# Side-chain swaps in a minibinder against an Ignicoccus DUF211 protein

The starting design was a 66-residue minibinder that laid two helices and its N-terminal loop against a DUF211 domain-containing protein from Ignicoccus.

Target sequence: MGKIKRLLLDTLKPLKGLSIIDIAKEIVDMEGLGRVTIKVDEMDVETVTLSIIVEGDDIDFEKLKAALEERGVVIHSIDEVTAEKE

Starting design: RFKKREFTEDDFQRIYRFAQLRVAGASPYKKQRYLERLRTLIAFAYKLSPEQVALVDAMLAELAAQ

Predicted complex (target, then binder):
Amino acid sequence: MGKIKRLLLDTLKPLKGLSIIDIAKEIVDMEGLGRVTIKVDEMDVETVTLSIIVEGDDIDFEKLKAALEERGVVIHSIDEVTAEKE
Amino acid sequence: RFKKREFTEDDFQRIYRFAQLRVAGASPYKKQRYLERLRTLIAFAYKLSPEQVALVDAMLAELAAQ
Repeated sequence: MGKIKRLLLDTLKPLKGLSIIDIAKEIVDMEGLGRVTIKVDEMDVETVTLSIIVEGDDIDFEKLKAALEERGVVIHSIDEVTAEKE
Repeated sequence: RFKKREFTEDDFQRIYRFAQLRVAGASPYKKQRYLERLRTLIAFAYKLSPEQVALVDAMLAELAAQ
């Protein structure tokens, strides 16, 4: 079974909320992750659009999605996925 | 931790007014991209009643047709 090594996520968060610095620090601490990169693509009166790159050894997407949502970040689409043989 | 907010009439009017400005003169691609993202955020950030879902969807359909 292949393992997910990297994800590029197109995401949104409310303008008011947890900072992307805090989000990155908290997310990268999850088991199986090694690096999180967050880029602000657009800012609007209500909305910040973020590109989030997550790298790890065996990324659990559903746990990642839930952790992001708990911090006010919703995934709009998965734009890139990298998988490797076990 | 993040919690959905109540969706007020003031929130709706503010969002509607701003969205009208954003779609004005936008290419069809940029308009569709913006409206899809806006719907995703509203549904995520706010507690919506069935009536409010219908209201938001009607707004988005109107803006898409402009």

Helix 2 lay across the target's strands, with binder T40, L41 and F44 covering a patch that included target L12, P14 and V74. Helix 1 faced the acidic stretch around target D44 and E46, while binder F2 rested on target P14 and G72. Binder R1, R14, R22, R33 and R37 formed salt bridges with target E26, E46, D44, E42 and D10, respectively.

All structures and effects on binding were computed, not measured. A script chose the swaps, making each candidate from the current lead, the best design up to that point.

## E36D and L38R

Together, the helix 2 swaps E36D and L38R were predicted to be advantageous. L38 had no stable contact, whereas R38 hydrogen-bonded to target T47. Position 36 only grazed target H76 with either acid, and binder T40 gained a hydrogen bond to that histidine. The added polar contacts may explain the gain, though neither swap was tested alone. This candidate became the current lead.

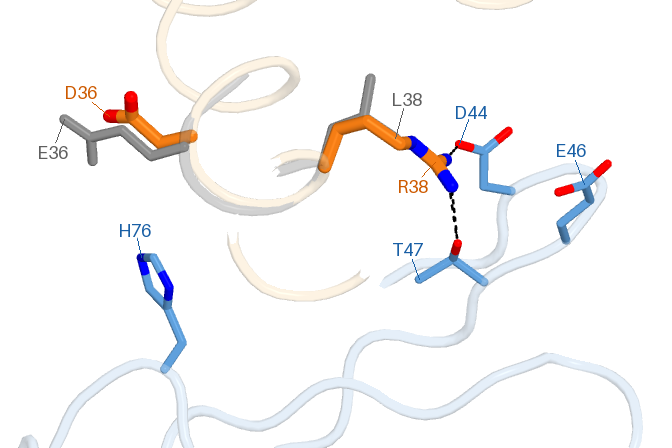
L38R and E36D near target D44, E46, T47 and H76, with old side chains in gray, new ones in orange and target residues in blue. Each close-up shows one of several predicted models, with close polar atoms joined by dashes; some don't hold up in repeat predictions, and the text doesn't count them.

## Q20V, Y29R, R38L and A43G

The predicted effect of combining Q20V in helix 1 with Y29R, R38L and A43G in helix 2 was negative. Positions 20, 29 and 43 did not engage the target before or after. Returning to leucine at 38 removed the hydrogen bond to target T47, a plausible cause, although glycine at 43 could also have loosened the helix.

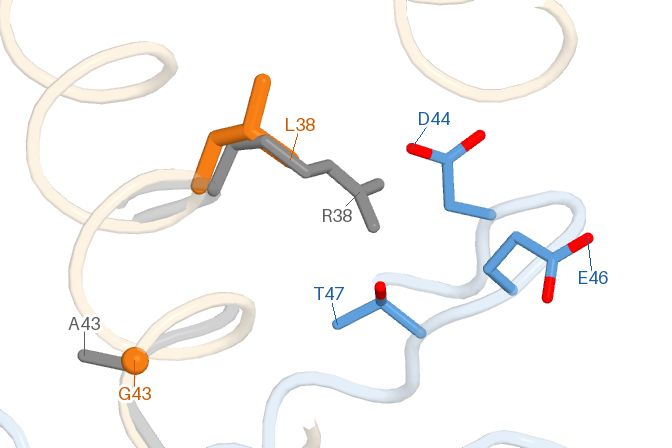
R38L and A43G, shown with target D44, E46 and T47.

## K3R, F18Y, D36R and R38L

A candidate carrying K3R, F18Y, D36R and R38L was predicted to be damaging. In helix 1, Y18 reached target D44 while keeping phenylalanine's packing against target V45. Loop position 3 stayed out of contact, and position 36 still only brushed target H76. The bond from R38 to target T47 disappeared, as did the packing of binder T40 against target H76, and these losses may have outweighed any gain.

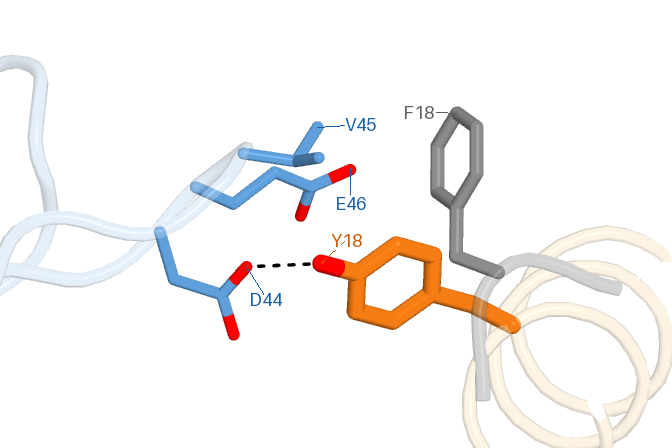
F18Y beside target D44, V45 and E46.

## R38Y

On its own, R38Y had a negative predicted effect. Tyrosine hydrogen-bonded to target D44 in place of T47, and binder L41 lost contact with target L12. A hydrogen bond as such was apparently not enough here, and arginine's flexibility and positive charge may suit this acidic region better.

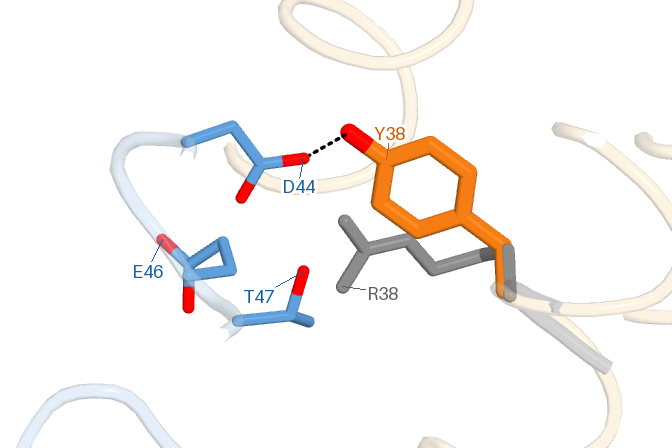
R38Y among target D44, E46 and T47.

## R37E

The helix 2 charge reversal R37E was predicted to be severely damaging. R37 had formed a salt bridge with target D10 and lain against target L12 and H76. The candidate could not be placed reliably, so its contacts were unknown, but a glutamate facing that aspartate would be expected to repel it.

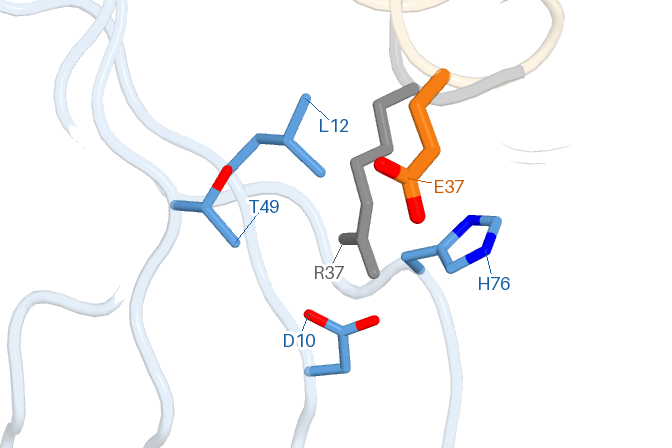
R37E with target D10, L12, T49 and H76.

## F44K

For F44K, further along helix 2, the predicted effect was strongly negative. The phenylalanine ring had covered target E69, G72, V73 and V74, and no dependable binding arrangement emerged with lysine. A slender, charged side chain was probably a poor substitute on this largely nonpolar patch.

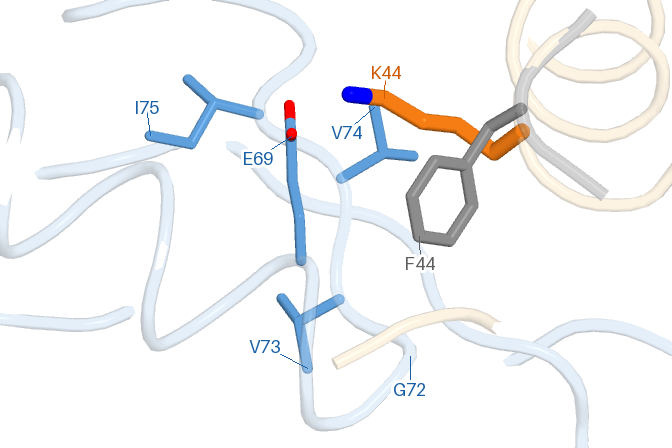
F44K overlaid on the earlier design's pose, near target E69, G72, V73, V74 and I75.

## F2E and R22H

Pairing F2E in the N-terminal loop with R22H in helix 1 was predicted to be highly damaging. F2 had touched target G72 and shared a backbone hydrogen bond with target E70, while R22 had formed a salt bridge with target D44. The new complex was too uncertain to interpret. Losing the ring, adding an acid near target glutamates or giving up the salt bridge could each have contributed.

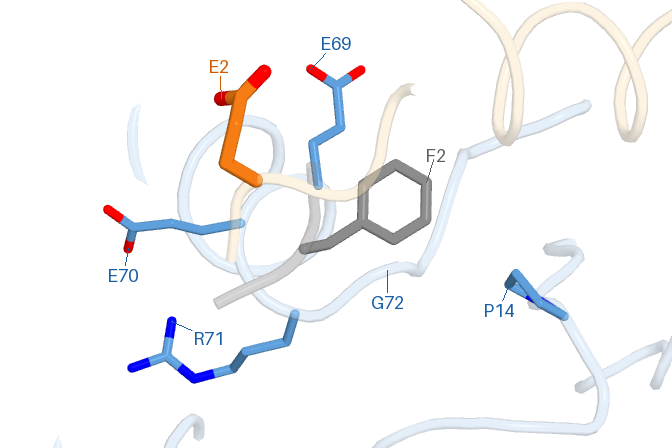
F2E superimposed on the earlier design's pose, with target P14, E69, E70, R71 and G72.

## R14V

R14V, in helix 1, was predicted to be damaging. Arginine had both leaned on target E46 and formed a salt bridge with it, whereas valine scarcely reached it. The position seemed to call for length and positive charge.

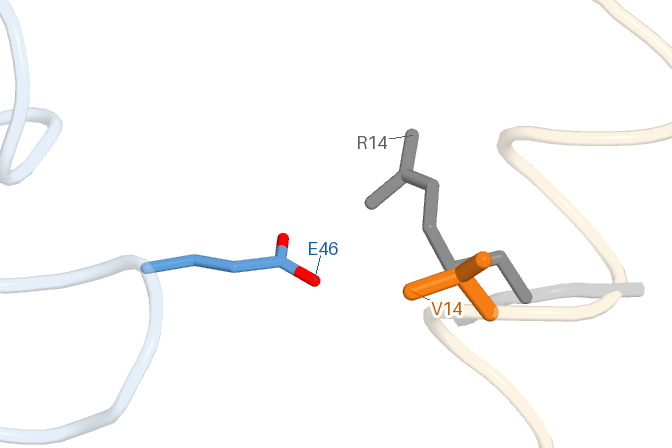
R14V opposite target E46.

## L41Y

The predicted effect of L41Y in helix 2 was strongly positive. Tyrosine kept leucine's contacts with target L12, K13 and T47 and extended to target P14, although binder T40 no longer touched target L12. Aromatic rings often sit well against proline, and the larger side chain probably filled this surface more completely. Y41 was carried forward in the current lead.

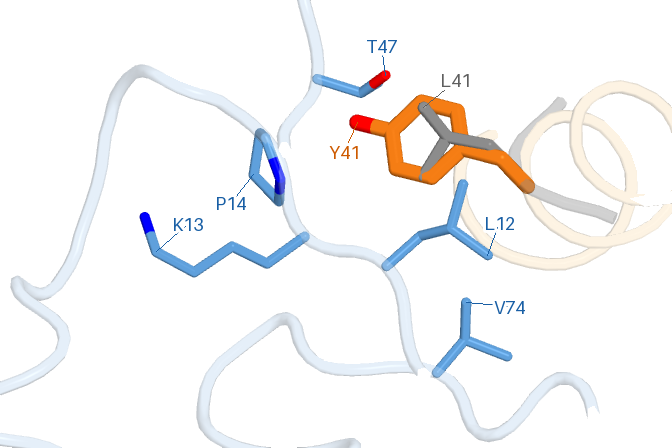
L41Y against target L12, K13, P14, T47 and V74.

## Q20R

Q20R was predicted to be tolerated, with essentially no change. Neither side chain at this helix 1 position made a lasting contact with the target, so the added charge apparently had no partner. The swap was not kept.

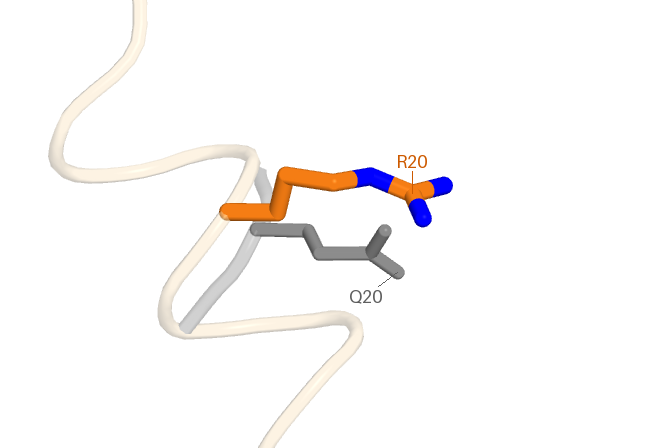
Q20R, with no target residue near enough to be drawn.

## R1I, F18W, R22P and R37P

Applied together, R1I, F18W, R22P and R37P were predicted to be severely damaging. The arginines had formed salt bridges with target E26, D44 and D10, and F18 had rested on target V45. No trustworthy placement was found for the candidate. Besides removing those charges, the swaps put a proline into each helix, which may have distorted the fold, but no single cause could be picked out.

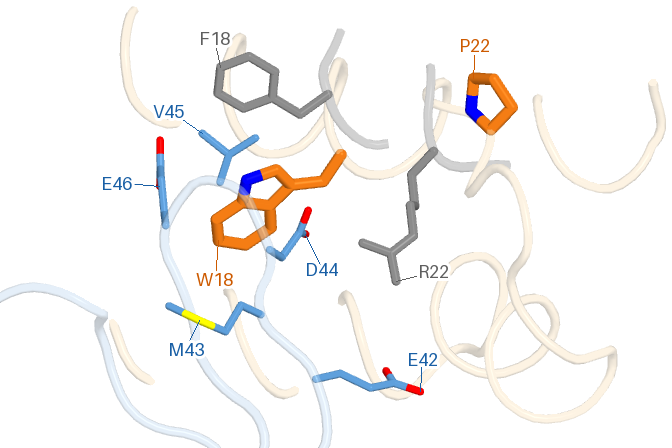
F18W and R22P laid onto the earlier design's pose, alongside target E42 through E46.

## F2M

The single loop swap F2M had a negative predicted effect. Methionine retained both the backbone hydrogen bond to target E70 and the packing against target G72, so the contacts did not explain the result. A flat, rigid ring may simply fit there better than a flexible chain.

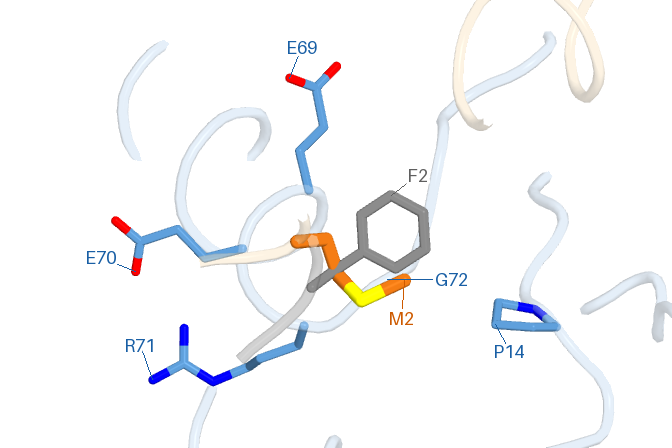
F2M near target P14, E70 and G72.

## Y34L

In helix 2, Y34L was predicted to be damaging. Tyrosine had hydrogen-bonded to target D44, while leucine, which has no side-chain donor, found no stable partner. The salt bridge from binder R33 to target E42 and the hydrogen bond from binder R38 to target T47 also went, suggesting that position 34 helped to seat its neighbours.

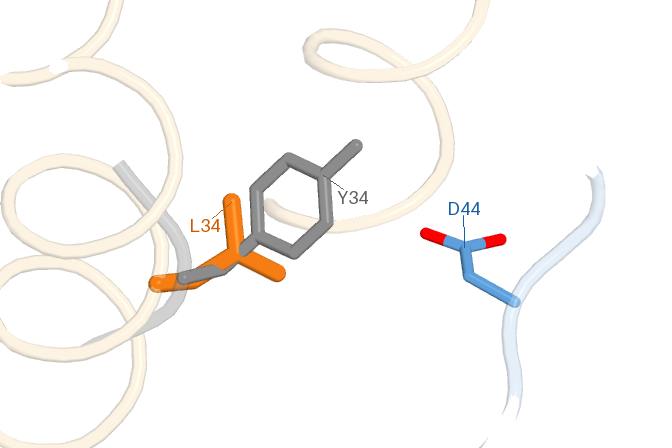
Y34L next to target D44.

## K4P, F18N, A26L and Y34W

The combination of K4P, F18N, A26L and Y34W was predicted to be advantageous. W34 preserved the hydrogen bond to target D44 and also packed against it. Loop positions 4 and 26 remained out of contact, and N18 merely skimmed target V45 and E46, where F18 had packed against the valine. Binder R22 and R38 gained packing with target D44 and T47, respectively, while binder R33 lost its salt bridge to target E42.

Tryptophan, a broad ring with a hydrogen-bond donor, was a plausible contributor, but its share was not isolated. All four swaps entered the current lead.

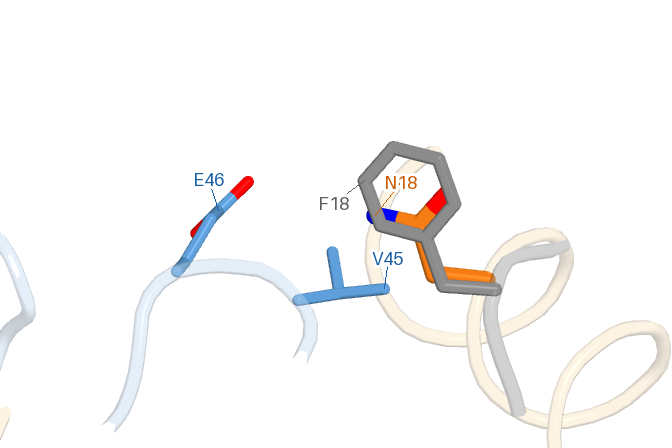
F18N beside target V45 and E46.

## T40W

T40W, in helix 2, had a strongly negative predicted effect. Like threonine, tryptophan packed against target V74 and H76, but it hydrogen-bonded to the backbone of target I75 instead of to H76. Binder R37 and R38 gained hydrogen bonds to target T49 and the V45 backbone, yet binder R37 and Y41 both came off target L12. The bulky ring may have shifted the helix, at a cost the new bonds did not repay.

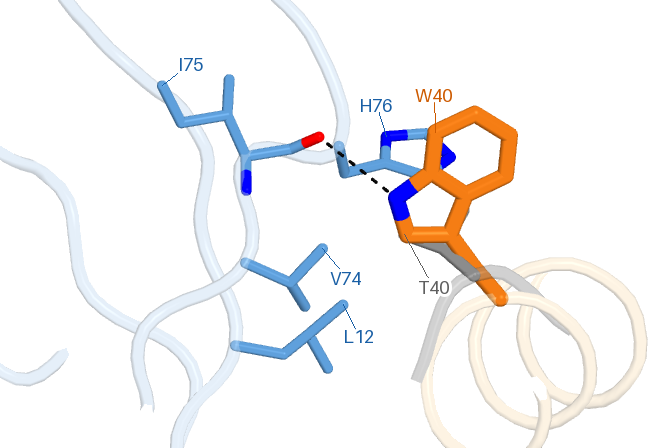
T40W with target L12, V74, I75 and H76.

## F2Q and R14Y

The candidate with F2Q and R14Y was predicted to be highly damaging. Q2 still touched target G72 but lacked phenylalanine's contact with target P14 and its backbone bond to target E70. Y14 met target E46 through packing and a hydrogen bond in place of a salt bridge. Binder R1 also parted from target E26 and R71, so a loosened N-terminal loop may have compounded the lost charge.

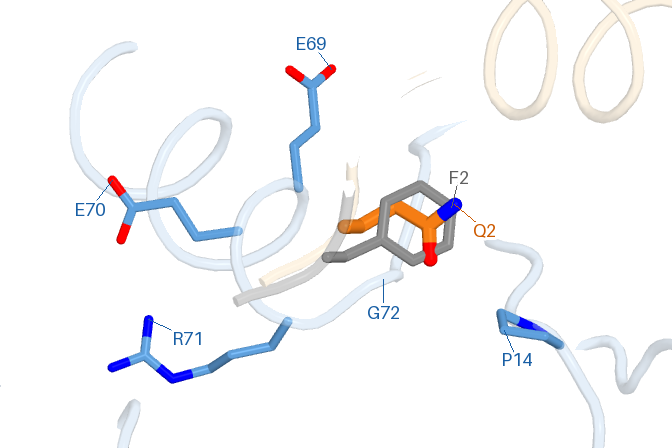
F2Q facing target P14, E70, R71 and G72.

## F2H, R14K, D36S and R38K

The predicted effect of F2H, R14K, D36S and R38K together was negative. H2 held on to target E70 and G72 but not P14. K14 lost the salt bridge to target E46, and K38 only grazed target D44, E46 and T47, without arginine's hydrogen bond. S36 gained a hydrogen bond to target H76, binder R37 reached target T49, and binder N18 replaced W34 in hydrogen-bonding to target D44. Lysine may have lacked the reach and bonding geometry of arginine, though the accompanying swaps left this uncertain.

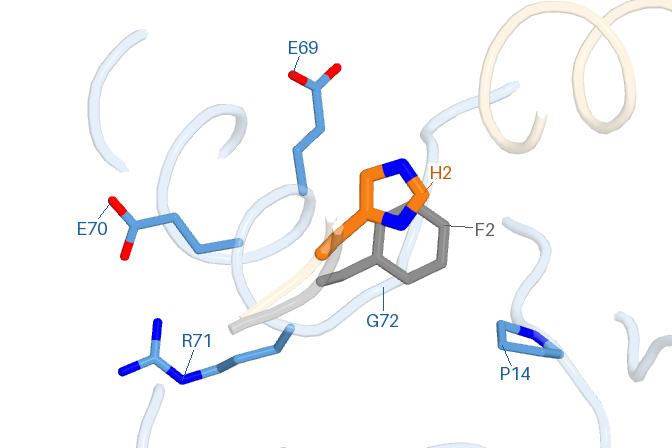
F2H alongside target P14, E70 and G72.

## F2N and W34H

F2N combined with W34H was predicted to be severely damaging. N2 kept none of phenylalanine's contacts with target P14, E70 and G72. H34 hydrogen-bonded to target E42, giving up tryptophan's hold on target D44. Binder R22 also lost its salt bridge to that aspartate, and binder R38 its packing against target T47. The smaller side chains probably weakened separate parts of the modelled interface at once.

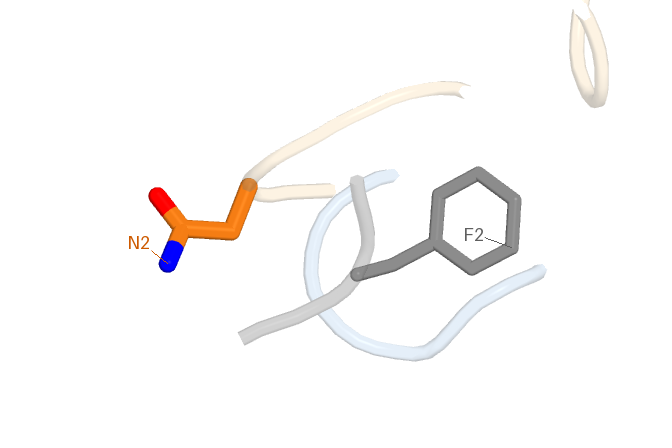
F2N with the old binder laid onto the new pose and no target residue close enough to be drawn.

## R1K

At the N-terminus, R1K was predicted to be tolerated, with a roughly neutral effect. Arginine had formed a salt bridge with target E26 and packed against target E70, but it also sat near the positive charge of target R71. Lysine only brushed target E70, so lost attraction and relieved repulsion may have cancelled. The current lead stayed as it was.

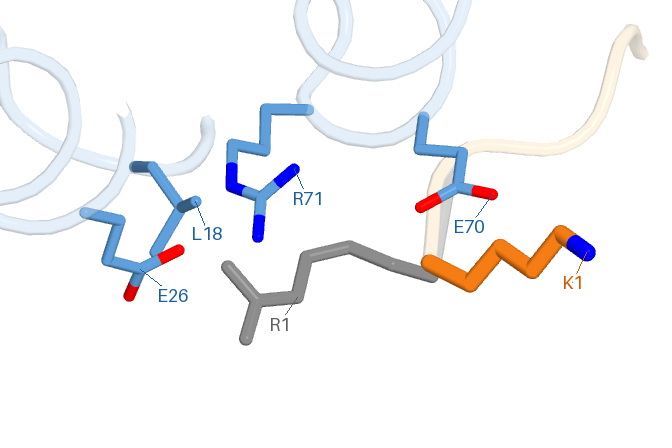
R1K with target L18, E26, E70 and R71.

## The final design

The best design overall carried K4P, F18N, A26L, Y34W, E36D, L38R and L41Y. It was predicted to bind far better than the starting design, and its interface was modelled with confidence.

Final sequence: RFKPREFTEDDFQRIYRNAQLRVAGLSPYKKQRWLDRRRTYIAFAYKLSPEQVALVDAMLAELAAQ

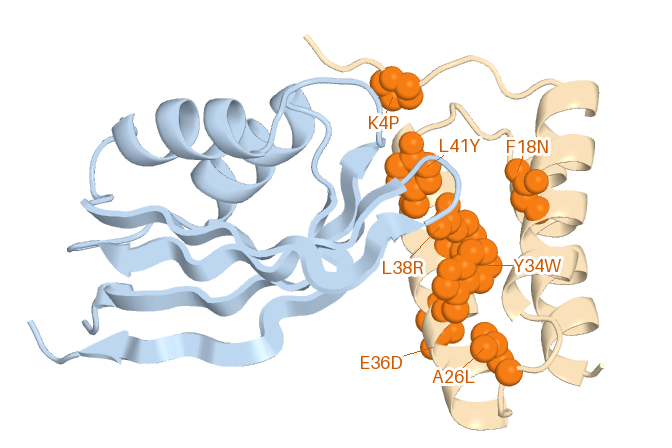
The whole final complex, with the target in pale blue, the binder in pale orange and side chains that differ from the start as orange spheres.

## What this target wants from a binder

The predictions favored an interface centred on helix 2, with aromatic rings on the target's less polar surface. Binder Y41 covered target L12, K13, P14 and T47, and was the only single swap to bring a predicted gain. Binder F44 covered target E69 and G72 through V74. Beside them, a small, polar T40 suited target V74 and H76. In the N-terminal loop, F2 against target P14 and G72 fared better than every alternative, although only methionine was tested alone.

Around this core, the predictions favored long side chains able to donate hydrogen bonds: binder R37 for target D10, R14 for target E46, R38 for target T47, and R22 for target E42 and D44, though R22 was changed only alongside other swaps. At binder position 34, they favored a large ring with a donor that reached target D44, as tryptophan and tyrosine did. Binder positions 1 and 20 tolerated lysine and arginine, respectively.

The predictions argued against an acid at binder position 37, lysine at 44, a bulky ring at 40, tyrosine at 38, and shorter nonpolar side chains at 14 or 34. Less directly, from combined swaps, they also disfavored proline within the helices, leucine at 38, and lysine in place of arginine at 14 and 38.